Mutating an antibody Fv against an iron ABC transporter substrate-binding protein

The target is the iron ABC transporter substrate-binding protein from an unclassified Picosynechococcus.

Target sequence: MANITYVPANKDVIAADGANLREKALQNGVDLYTFGGKLMNCGGVGQCGTCIVEILEGMENLSPKTDFEERRLKRKPPTYRLACQTLAHGDVVVKTKP

Starting Fv, numbered sequentially along each chain: VH: QVQLQESGPGLVKPSETLSLTCTVSGFSYKFYLLHWVRQAPGKGLEWLGVISLLGMTNYNTPFTSRLTISVDTSKNQFSLKLSSVTAADTAVYYCARQRNNALLHWGQGTLVTVSS VL: EIVLTQSPDFQSVTPKEKVTITCRASQSVYDELHWYQQKPDQSPKLLIKHATTLQSGIPSRFSGSGSGTDFTLTINSLEAEDAATYYCQQSFSSIWTFGQGTKLEIK

Structure prediction before any mutation:
């Protein structure tokens, strides 16, 4: 089980191992997208790079970055992930819209 | 065993600031959300706001100008300050810990009376 | 603000009978609706989370149903200890709200 906390929305989710950060955010009413991202998001298939989050705690509990994430987040801090391509295997604190 | 305990003065004068502390113990998780909820005598529950251990807050709309919720992680303590109180702020004040978007653990509550 | 309206405000009920309490939300809260019990001079206690999930340690005579805007708390065989005030609460919005409460008495 993974405890996923989304800030600043202040939502917490108890999820099965391997839960997708985008899916759990949306299921719990957490807004992941800026206005421009909403216009460009790819529906969660991981092709557009608009579901950017910052991992504040629990980076070690996440699936490895995908090749797509490495390319899209090349100029971002290493704590940045794409929520749609990130699986949680343990507790994590996720900052939305960083 | 998770325990929450509210503390603070039981009597506050009108126009002054109500100040309460919630102490949390018996918990090994380092990431949790703490809420304040109040209940005027004979009335229903009223949500005041929430704070994360990172200090990120969200307040109920009528209270945004008067309410401050804060955390001191070194003491495992959360604080509530409500300024410019009137008799309408007389209530039992609860702190409660969020789990899975519900309020699972509640303190015992503390009555605060606003009176001259 | 999402307003939660409970019905009835008050109910006097014979032991062993079935009790139904409703909660209507002013807009959809999906399944983010929770039920609490508060006995006199006590803190609220979580009964049902996410509309239908019984909290650990709560007697199986309590159940919840509904989604979206219309929700129901059911006590299938009322016991004397169930005399309390019951609140619904939504956690879908960034501003949380409670229903006005339903007081149950035993008679």
């Amino acid at each position: 089980m993974a405890n996923i906390t989304y800030v600043p929305a202040n939502k917490d989710v108890i999820a099965a191992d391997g839960a997708n950060l985008r899916e759990k955010a949306l299921q719990n009413g957490v807004d992941l997208y800026t206005f421009g991202g909403k216009l460009m998001n790819c529906g969660g298939v991981g092709q557009c790079g608009t579901c950017i989050v910052e991992i504040l705690e629990g980076m070690e509990n996440l699936s490895p970055k995908t090749d797509f994430e490495e390319r899209r987040l090349k100029r971002k801090p290493p704590t940045y992930r794409l929520a749609c391509q990130t699986l949680a295997h343990g507790d994590v604190v996720v900052k939305t819209k960083p | 065993q998770v325990q929450l305990q509210e503390s603070g003065p039981g009597l506050v004068k009108p126009s002054e600031t109500l100040s309460l502390t919630c102490t949390v113990s018996g918990f090994s998780y380092k990431f949790y959300l703490l809420h304040w909820v109040r209940q005027a005598p004979g009335k229903g529950l009223e949500w005041l706001g929430v704070i994360s251990l990172l200090g990120m807050t969200n307040y109920n709309t009528p209270f945004t100008s008067r309410l401050t919720i804060s955390v001191d992680t070194s003491k495992n303590q959360f604080s509530l300050k409500l300024s410019s109180v009137t008799a309408a702020d007389t209530a039992v004040y609860y702190c409660a810990r969020q789990r899975n978007n519900a309020l699972l653990h509640w303190g015992q509550g503390t009555l605060v009376t606003v009176s001259s | 603000e999402i307003v939660l309206t409970q019905s009835p405000d008050f109910q006097s009920v014979t032991p062993k009978e079935k009790v139904t309490i409703t909660c209507r939300a002013s807009q959809s809260v999906y399944d983010e609706l929770h039920w609490y019990q508060q006995k006199p001079d006590q803190s609220p206690k979580l009964l049902i989370k996410h509309a239908t999930t019984l909290q650990s340690g709560i007697p199986s005579r309590f159940s919840g149903s509904g989604s979206g805007t219309d929700f129901t708390l059911t006590i299938n065989s009322l016991e004397a200890e169930d005399a309390a005030t019951y609140y619904c609460q939504q956690s879908f919005s960034s501003i949380w709200t409670f229903g006005q409460g339903t007081k149950l008495e035993i008679k």

All structures and binding outcomes here are computational predictions, and none has been measured.

Trial 1 is light-chain F92M, at a residue whose backbone hydrogen-bonds to target K11. The predicted binding verdict is unfavorable. The variant cannot be placed reliably on the target, and since methionine has the same backbone, that bond does not explain the result.

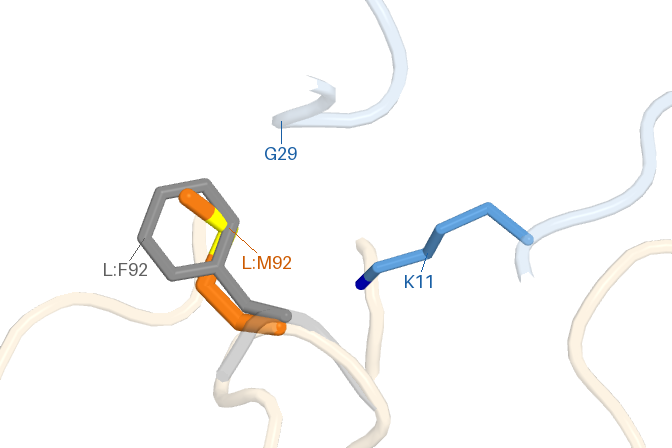
Light-chain F92M near target K11 and G29, with the old side chain gray, the new one orange and target residues blue. Only one of the repeated predictions is pictured each time, with dashes for its possible hydrogen bonds; the discussion ignores those that don't recur across predictions.

Trial 2 pairs heavy-chain F31L and R99A. F31 rests on target E57 and V93, and R99 on target I14. Compared with the baseline, the pair produces looser predicted binding. No dependable pose emerges. Both side chains shrink, so either may give up useful packing.

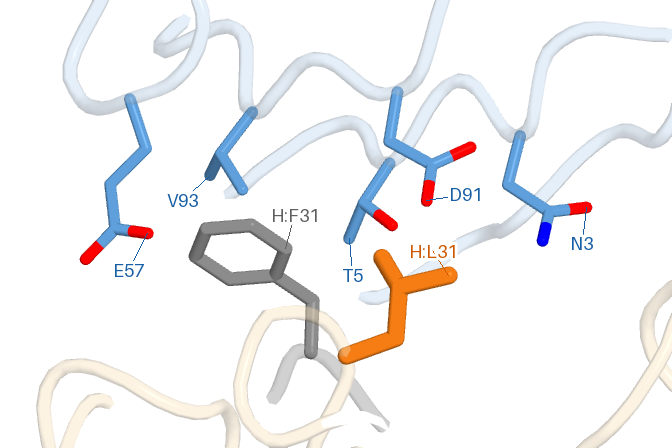
Heavy-chain F31L with target N3, T5, E57, D91 and V93.

Trial 3 combines heavy-chain L54G and Q98N. L54 touches target L56, while Q98 hydrogen-bonds to target D12 and the backbone of target N10. Applied to the baseline, the mutations are predicted to disfavor binding. The binding geometry is uncertain, and both lost packing and shorter reach are plausible causes.

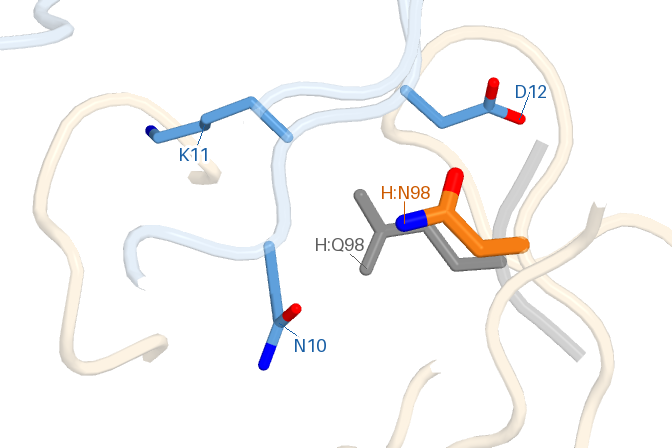
Heavy-chain Q98N with target N10, K11 and D12.

Trial 4 makes heavy-chain F31Y and N101D. F31 lies against target E57 and V93, and N101 hydrogen-bonds with target D12. The variant is modelled as a worse binder than the baseline. Its contacts are unresolved, though an aspartate beside target D12 could be repelled.

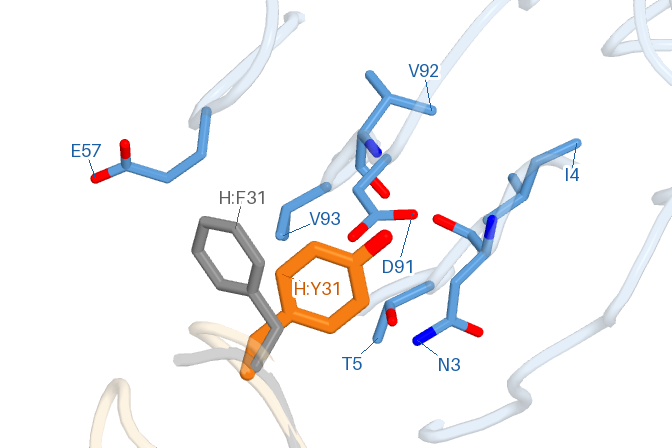
Heavy-chain F31Y laid onto the earlier pose, near target E57, D91 and V93.

Trial 5 introduces heavy-chain F31K and N100Y. The F31 ring meets target E57 and V93, while N100 touches target I14 and bonds through its backbone to target D12. Under these mutations, predicted affinity goes down. Without a trustworthy pose, the contacts offer no explanation.

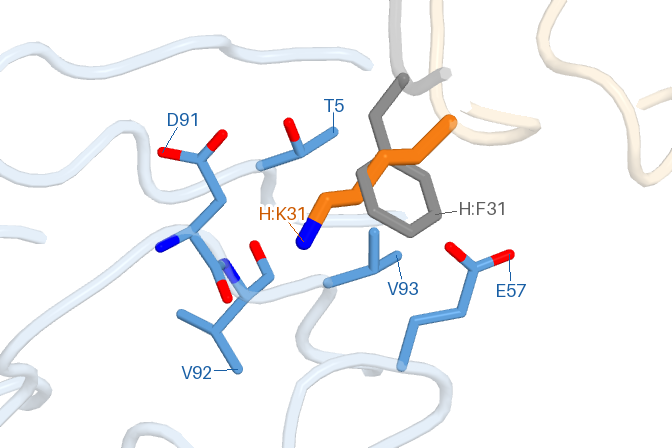
Heavy-chain F31K with target T5, E57, D91, V92 and V93.

Trial 6 joins heavy-chain Y29R and N101K. Y29 has no consistent target contact, and N101 bonds with target D12. The computed verdict is unfavorable. The complex is poorly defined. Lysine may fit badly near target K11, but its effect is not isolated.

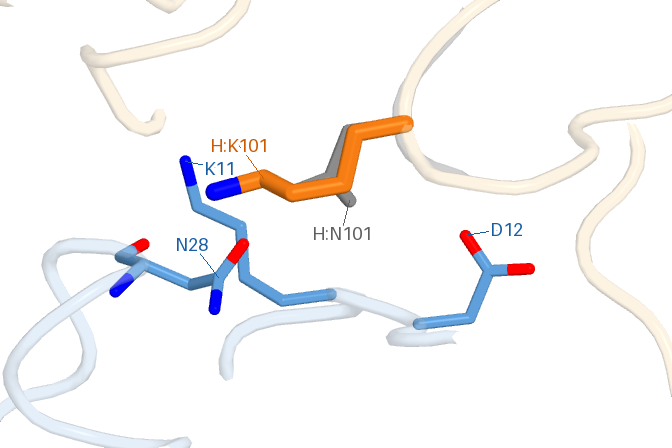
Heavy-chain N101K laid onto the earlier pose, with target K11, D12 and N28.

Trial 7 takes heavy-chain Q98N alone, shortening the side chain that bonds to target N10 and D12. Against the baseline, it produces looser predicted binding. No reliable pose is found, but the shorter amide probably struggles to reach both partners. This mutation could account for trial 3 without any harm from heavy-chain L54G.

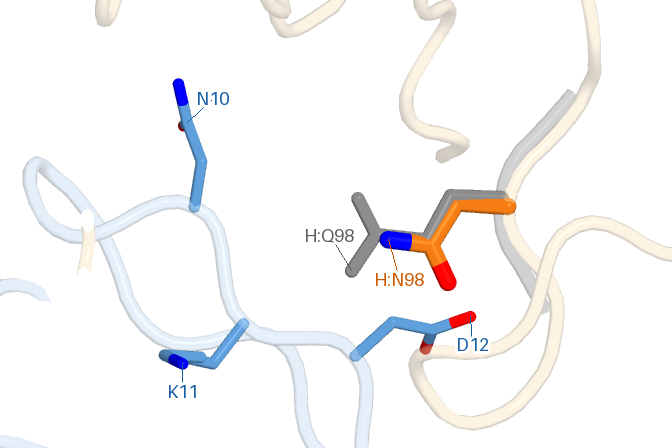
Heavy-chain Q98N beside target N10, K11 and D12.

Trial 8 couples heavy-chain L33A and N101G. L33 sits against target N10 and D12, and N101 also bonds with that aspartate. The pair is expected to disfavor binding. The model settles on no clear arrangement. Reduced packing or a floppier CDR-H3 could be responsible.

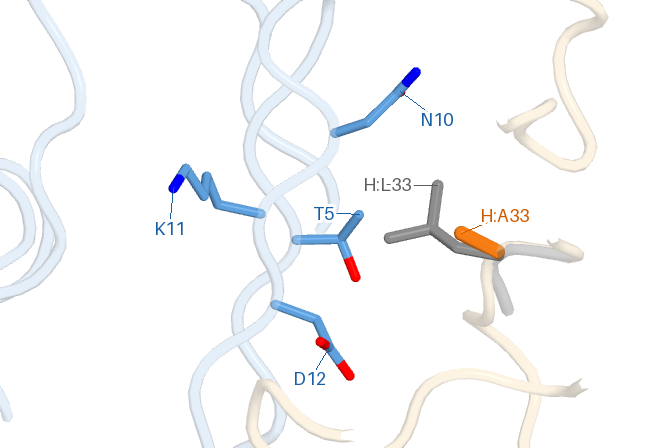
Heavy-chain L33A laid onto the earlier pose, with target T5, N10, K11 and D12.

Trial 9 is heavy-chain F31I, replacing the ring on target E57 and V93. The variant is predicted to bind about as well as the baseline and is not kept. Isoleucine makes no lasting contact, and heavy-chain M56 loses its backbone bond to target N10. However, heavy-chain Y32 now packs against target T5 and V93, which may compensate.

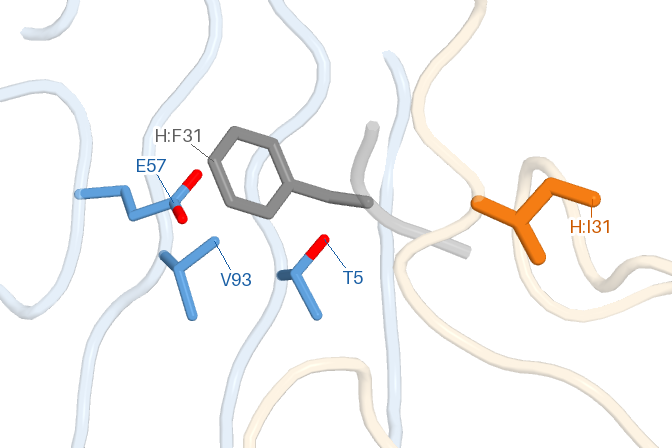
Heavy-chain F31I with target T5, E57 and V93.

Trial 10 makes heavy-chain L33S and light-chain S91Y. The leucine contacts target N10 and D12, and the S91 backbone bonds to target K11. Predicted affinity goes down, so the starting design remains the baseline. The new contacts cannot be assigned. A gap left by leucine or crowding by tyrosine might contribute.

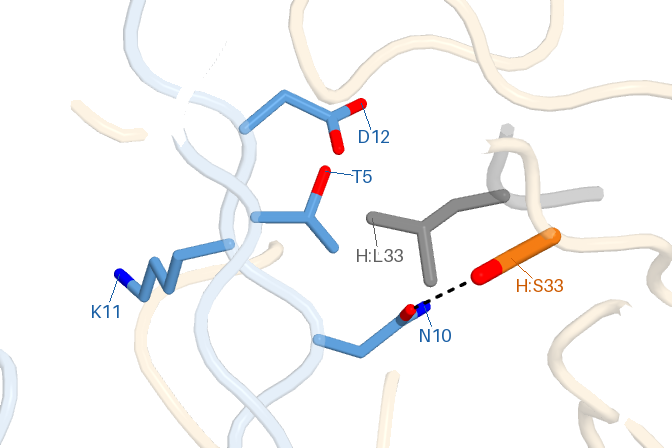
Heavy-chain L33S with target T5, N10, K11 and D12.

Trial 11 pairs heavy-chain Y32F and light-chain E32N. The tyrosine has no consistent target contact, and the glutamate only grazes target N28. The predicted verdict is strongly favorable, and both mutations enter the baseline.

Light-chain N32 hydrogen-bonds to the backbone of target Q27, while heavy-chain F32 still lacks a stable contact. Heavy-chain N58 gains a bond to target N10, and light-chain F92 settles against target N28 and G29. An amide can donate a hydrogen bond to a backbone carbonyl, which a carboxylate cannot. That is a plausible reason for the gain, although neither mutation is tested alone.

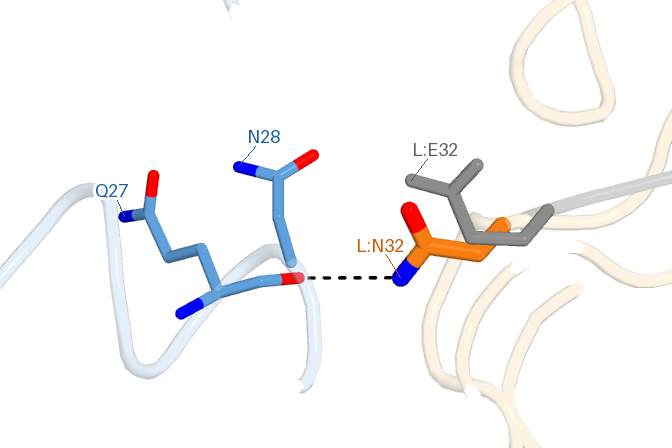
Light-chain E32N with target Q27 and N28.

Trial 12 combines heavy-chain L33Q and Q98S, both at residues contacting target N10 and D12. Compared with the baseline, they produce roughly equivalent predicted binding and are not kept. Q33 preserves the packing, but S98 only brushes target D12. Heavy-chain N100 and N101 and light-chain S93 each lose a backbone bond. Meanwhile heavy-chain N101 gains contacts with target K11 and the D12 backbone, and heavy-chain F31 with target D91. These changes may cancel out.

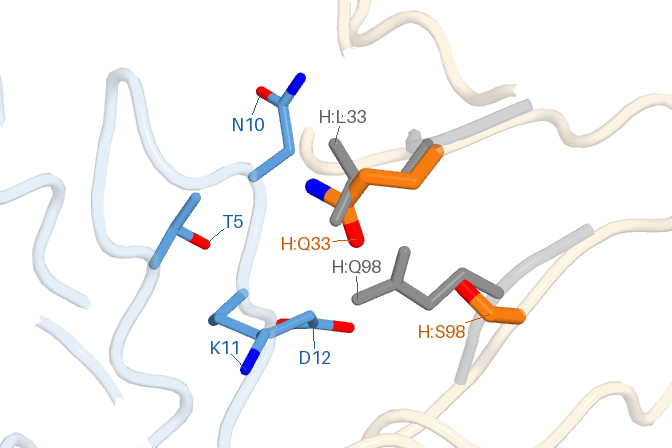
Heavy-chain L33Q and Q98S with target T5, N10, K11 and D12.

Trial 13 introduces heavy-chain K30R and light-chain N32H. The lysine forms a salt bridge with target E57, and the asparagine bonds to the target Q27 backbone. Applied to the baseline, the pair is predicted to disfavor binding strongly.

Arginine bridges to target E57 and E60, and heavy-chain F31 packs more widely, but histidine only skims target K11 and N28. Heavy-chain M56 and N58 lose their bonds to target N10, as does heavy-chain N100 to the target I14 backbone. The added salt bridge apparently cannot make up for the lost hydrogen bonds.

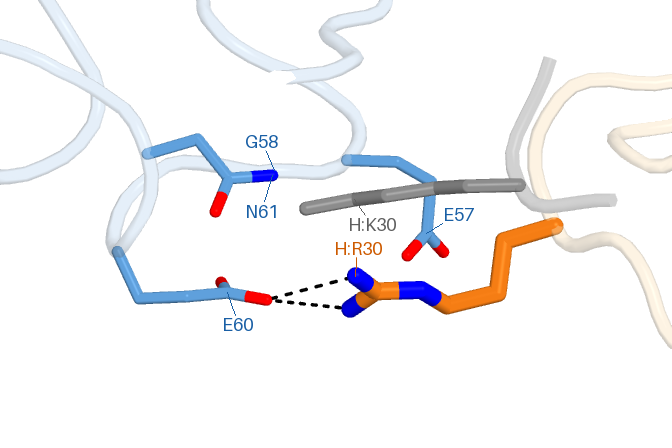
Heavy-chain K30R, with the old binder laid onto the new pose, near target E57, G58, E60 and N61.

Trial 14 tests light-chain N32H alone, replacing the amide bonded to target Q27. The variant is a worse predicted binder than the baseline. Histidine keeps that bond and packs against target N28, and heavy-chain Y29 and L54 gain contacts. Yet light-chain F92 leaves target N28, and heavy-chain N58 and N100 lose bonds to target N10 and I14, respectively. The bulkier ring may shift the Fv enough to disturb distant contacts.

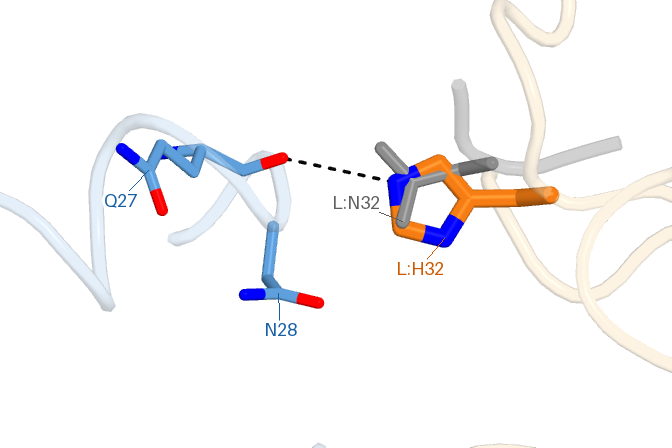
Light-chain N32H with target Q27 and N28.

Trial 15 is heavy-chain N101E, at a residue whose backbone hydrogen-bonds with target D12. Under this mutation, predicted affinity falls sharply, and no credible pose remains. Repulsion from D12 may contribute. Since variants carrying aspartate, lysine or glycine here also lose ground, albeit with other mutations, the broader preference may be for a compact, neutral amide.

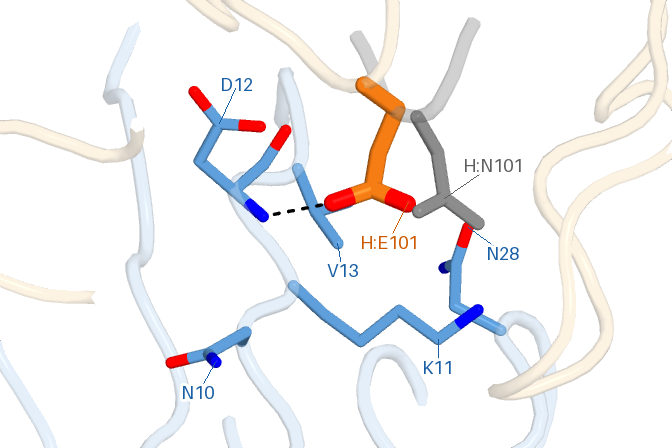
Heavy-chain N101E with target N10, K11, D12, V13 and N28.

Trial 16 makes heavy-chain L53Y and light-chain T52S, at residues with no persistent target contact. The computed verdict is favorable, and both join the baseline. Neither new residue holds a contact in this model, so the contacts leave the gain unexplained.

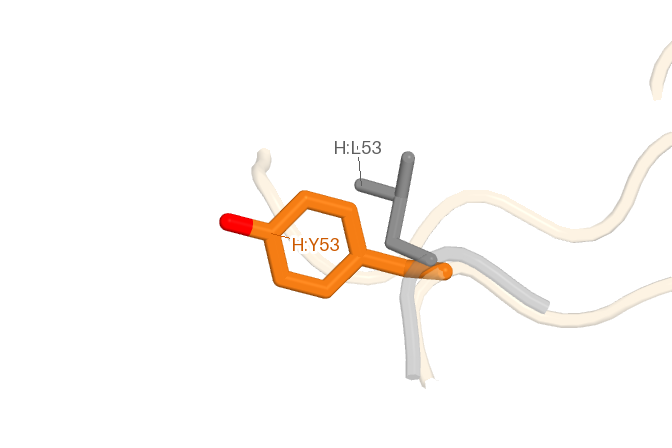
Heavy-chain L53Y, with no target residue close enough to draw.

Trial 17 is light-chain Y30K, replacing a ring that lightly brushes target Q27. Compared with the baseline, it produces tighter predicted binding and is kept. Lysine hydrogen-bonds to the target L26 backbone and lies along target Q27, which also gains a bond from light-chain D31. A flexible side chain ending in an amine probably suits an exposed carbonyl of this helix.

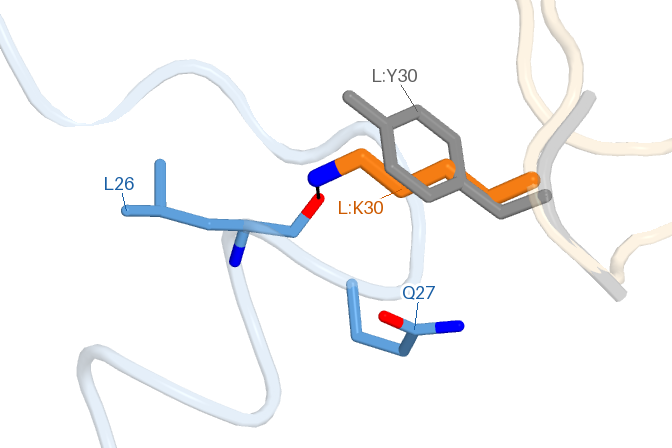
Light-chain Y30K with target L26 and Q27.

The best design comes from trial 17 and carries heavy-chain Y32F and L53Y with light-chain Y30K, E32N and T52S. It is predicted to bind far better than the start. Its interface is modelled with confidence, and here heavy-chain Y53 hydrogen-bonds to target E57.

Final Fv: VH: QVQLQESGPGLVKPSETLSLTCTVSGFSYKFFLLHWVRQAPGKGLEWLGVISYLGMTNYNTPFTSRLTISVDTSKNQFSLKLSSVTAADTAVYYCARQRNNALLHWGQGTLVTVSS VL: EIVLTQSPDFQSVTPKEKVTITCRASQSVKDNLHWYQQKPDQSPKLLIKHASTLQSGIPSRFSGSGSGTDFTLTINSLEAEDAATYYCQQSFSSIWTFGQGTKLEIK

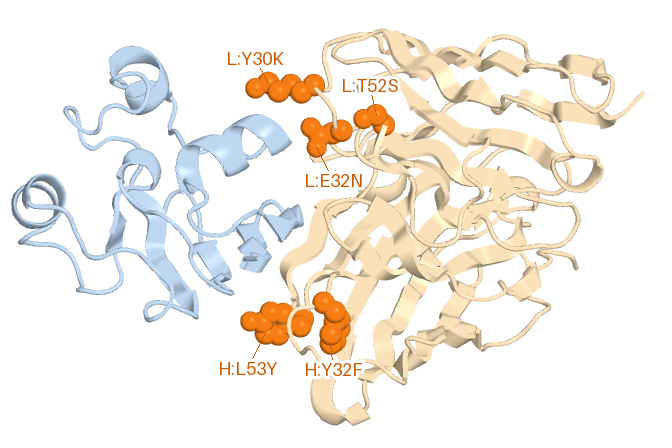
The whole final complex, with the target pale blue, the binder pale orange and side chains that differ from the start as orange spheres.

The predictions favor a binder that holds the target strand from N10 to I14 with hydrogen bonds, many involving backbone atoms. Neutral amides at heavy-chain 58, 98, 100 and 101 serve this strand, helped by leucine-sized packing at heavy-chain 33 and by the backbone of light-chain 91 to 93 at target K11. At the target helix, L26 to N28, they favor hydrogen-bond donors: a long lysine at light-chain 30 and a compact asparagine at light-chain 32, with light-chain F92 packing alongside. Target E57 is met by heavy-chain K30, F31 and Y53, though isoleucine is tolerated at 31.

The predictions argue against glutamate at heavy-chain 101, and less certainly against any charge there. They also disfavor histidine at light-chain 32, methionine at light-chain 92 and asparagine at heavy-chain 98, although serine at 98 is tolerated together with heavy-chain L33Q. Small residues at heavy-chain 33 look risky, but that evidence comes only from paired mutations.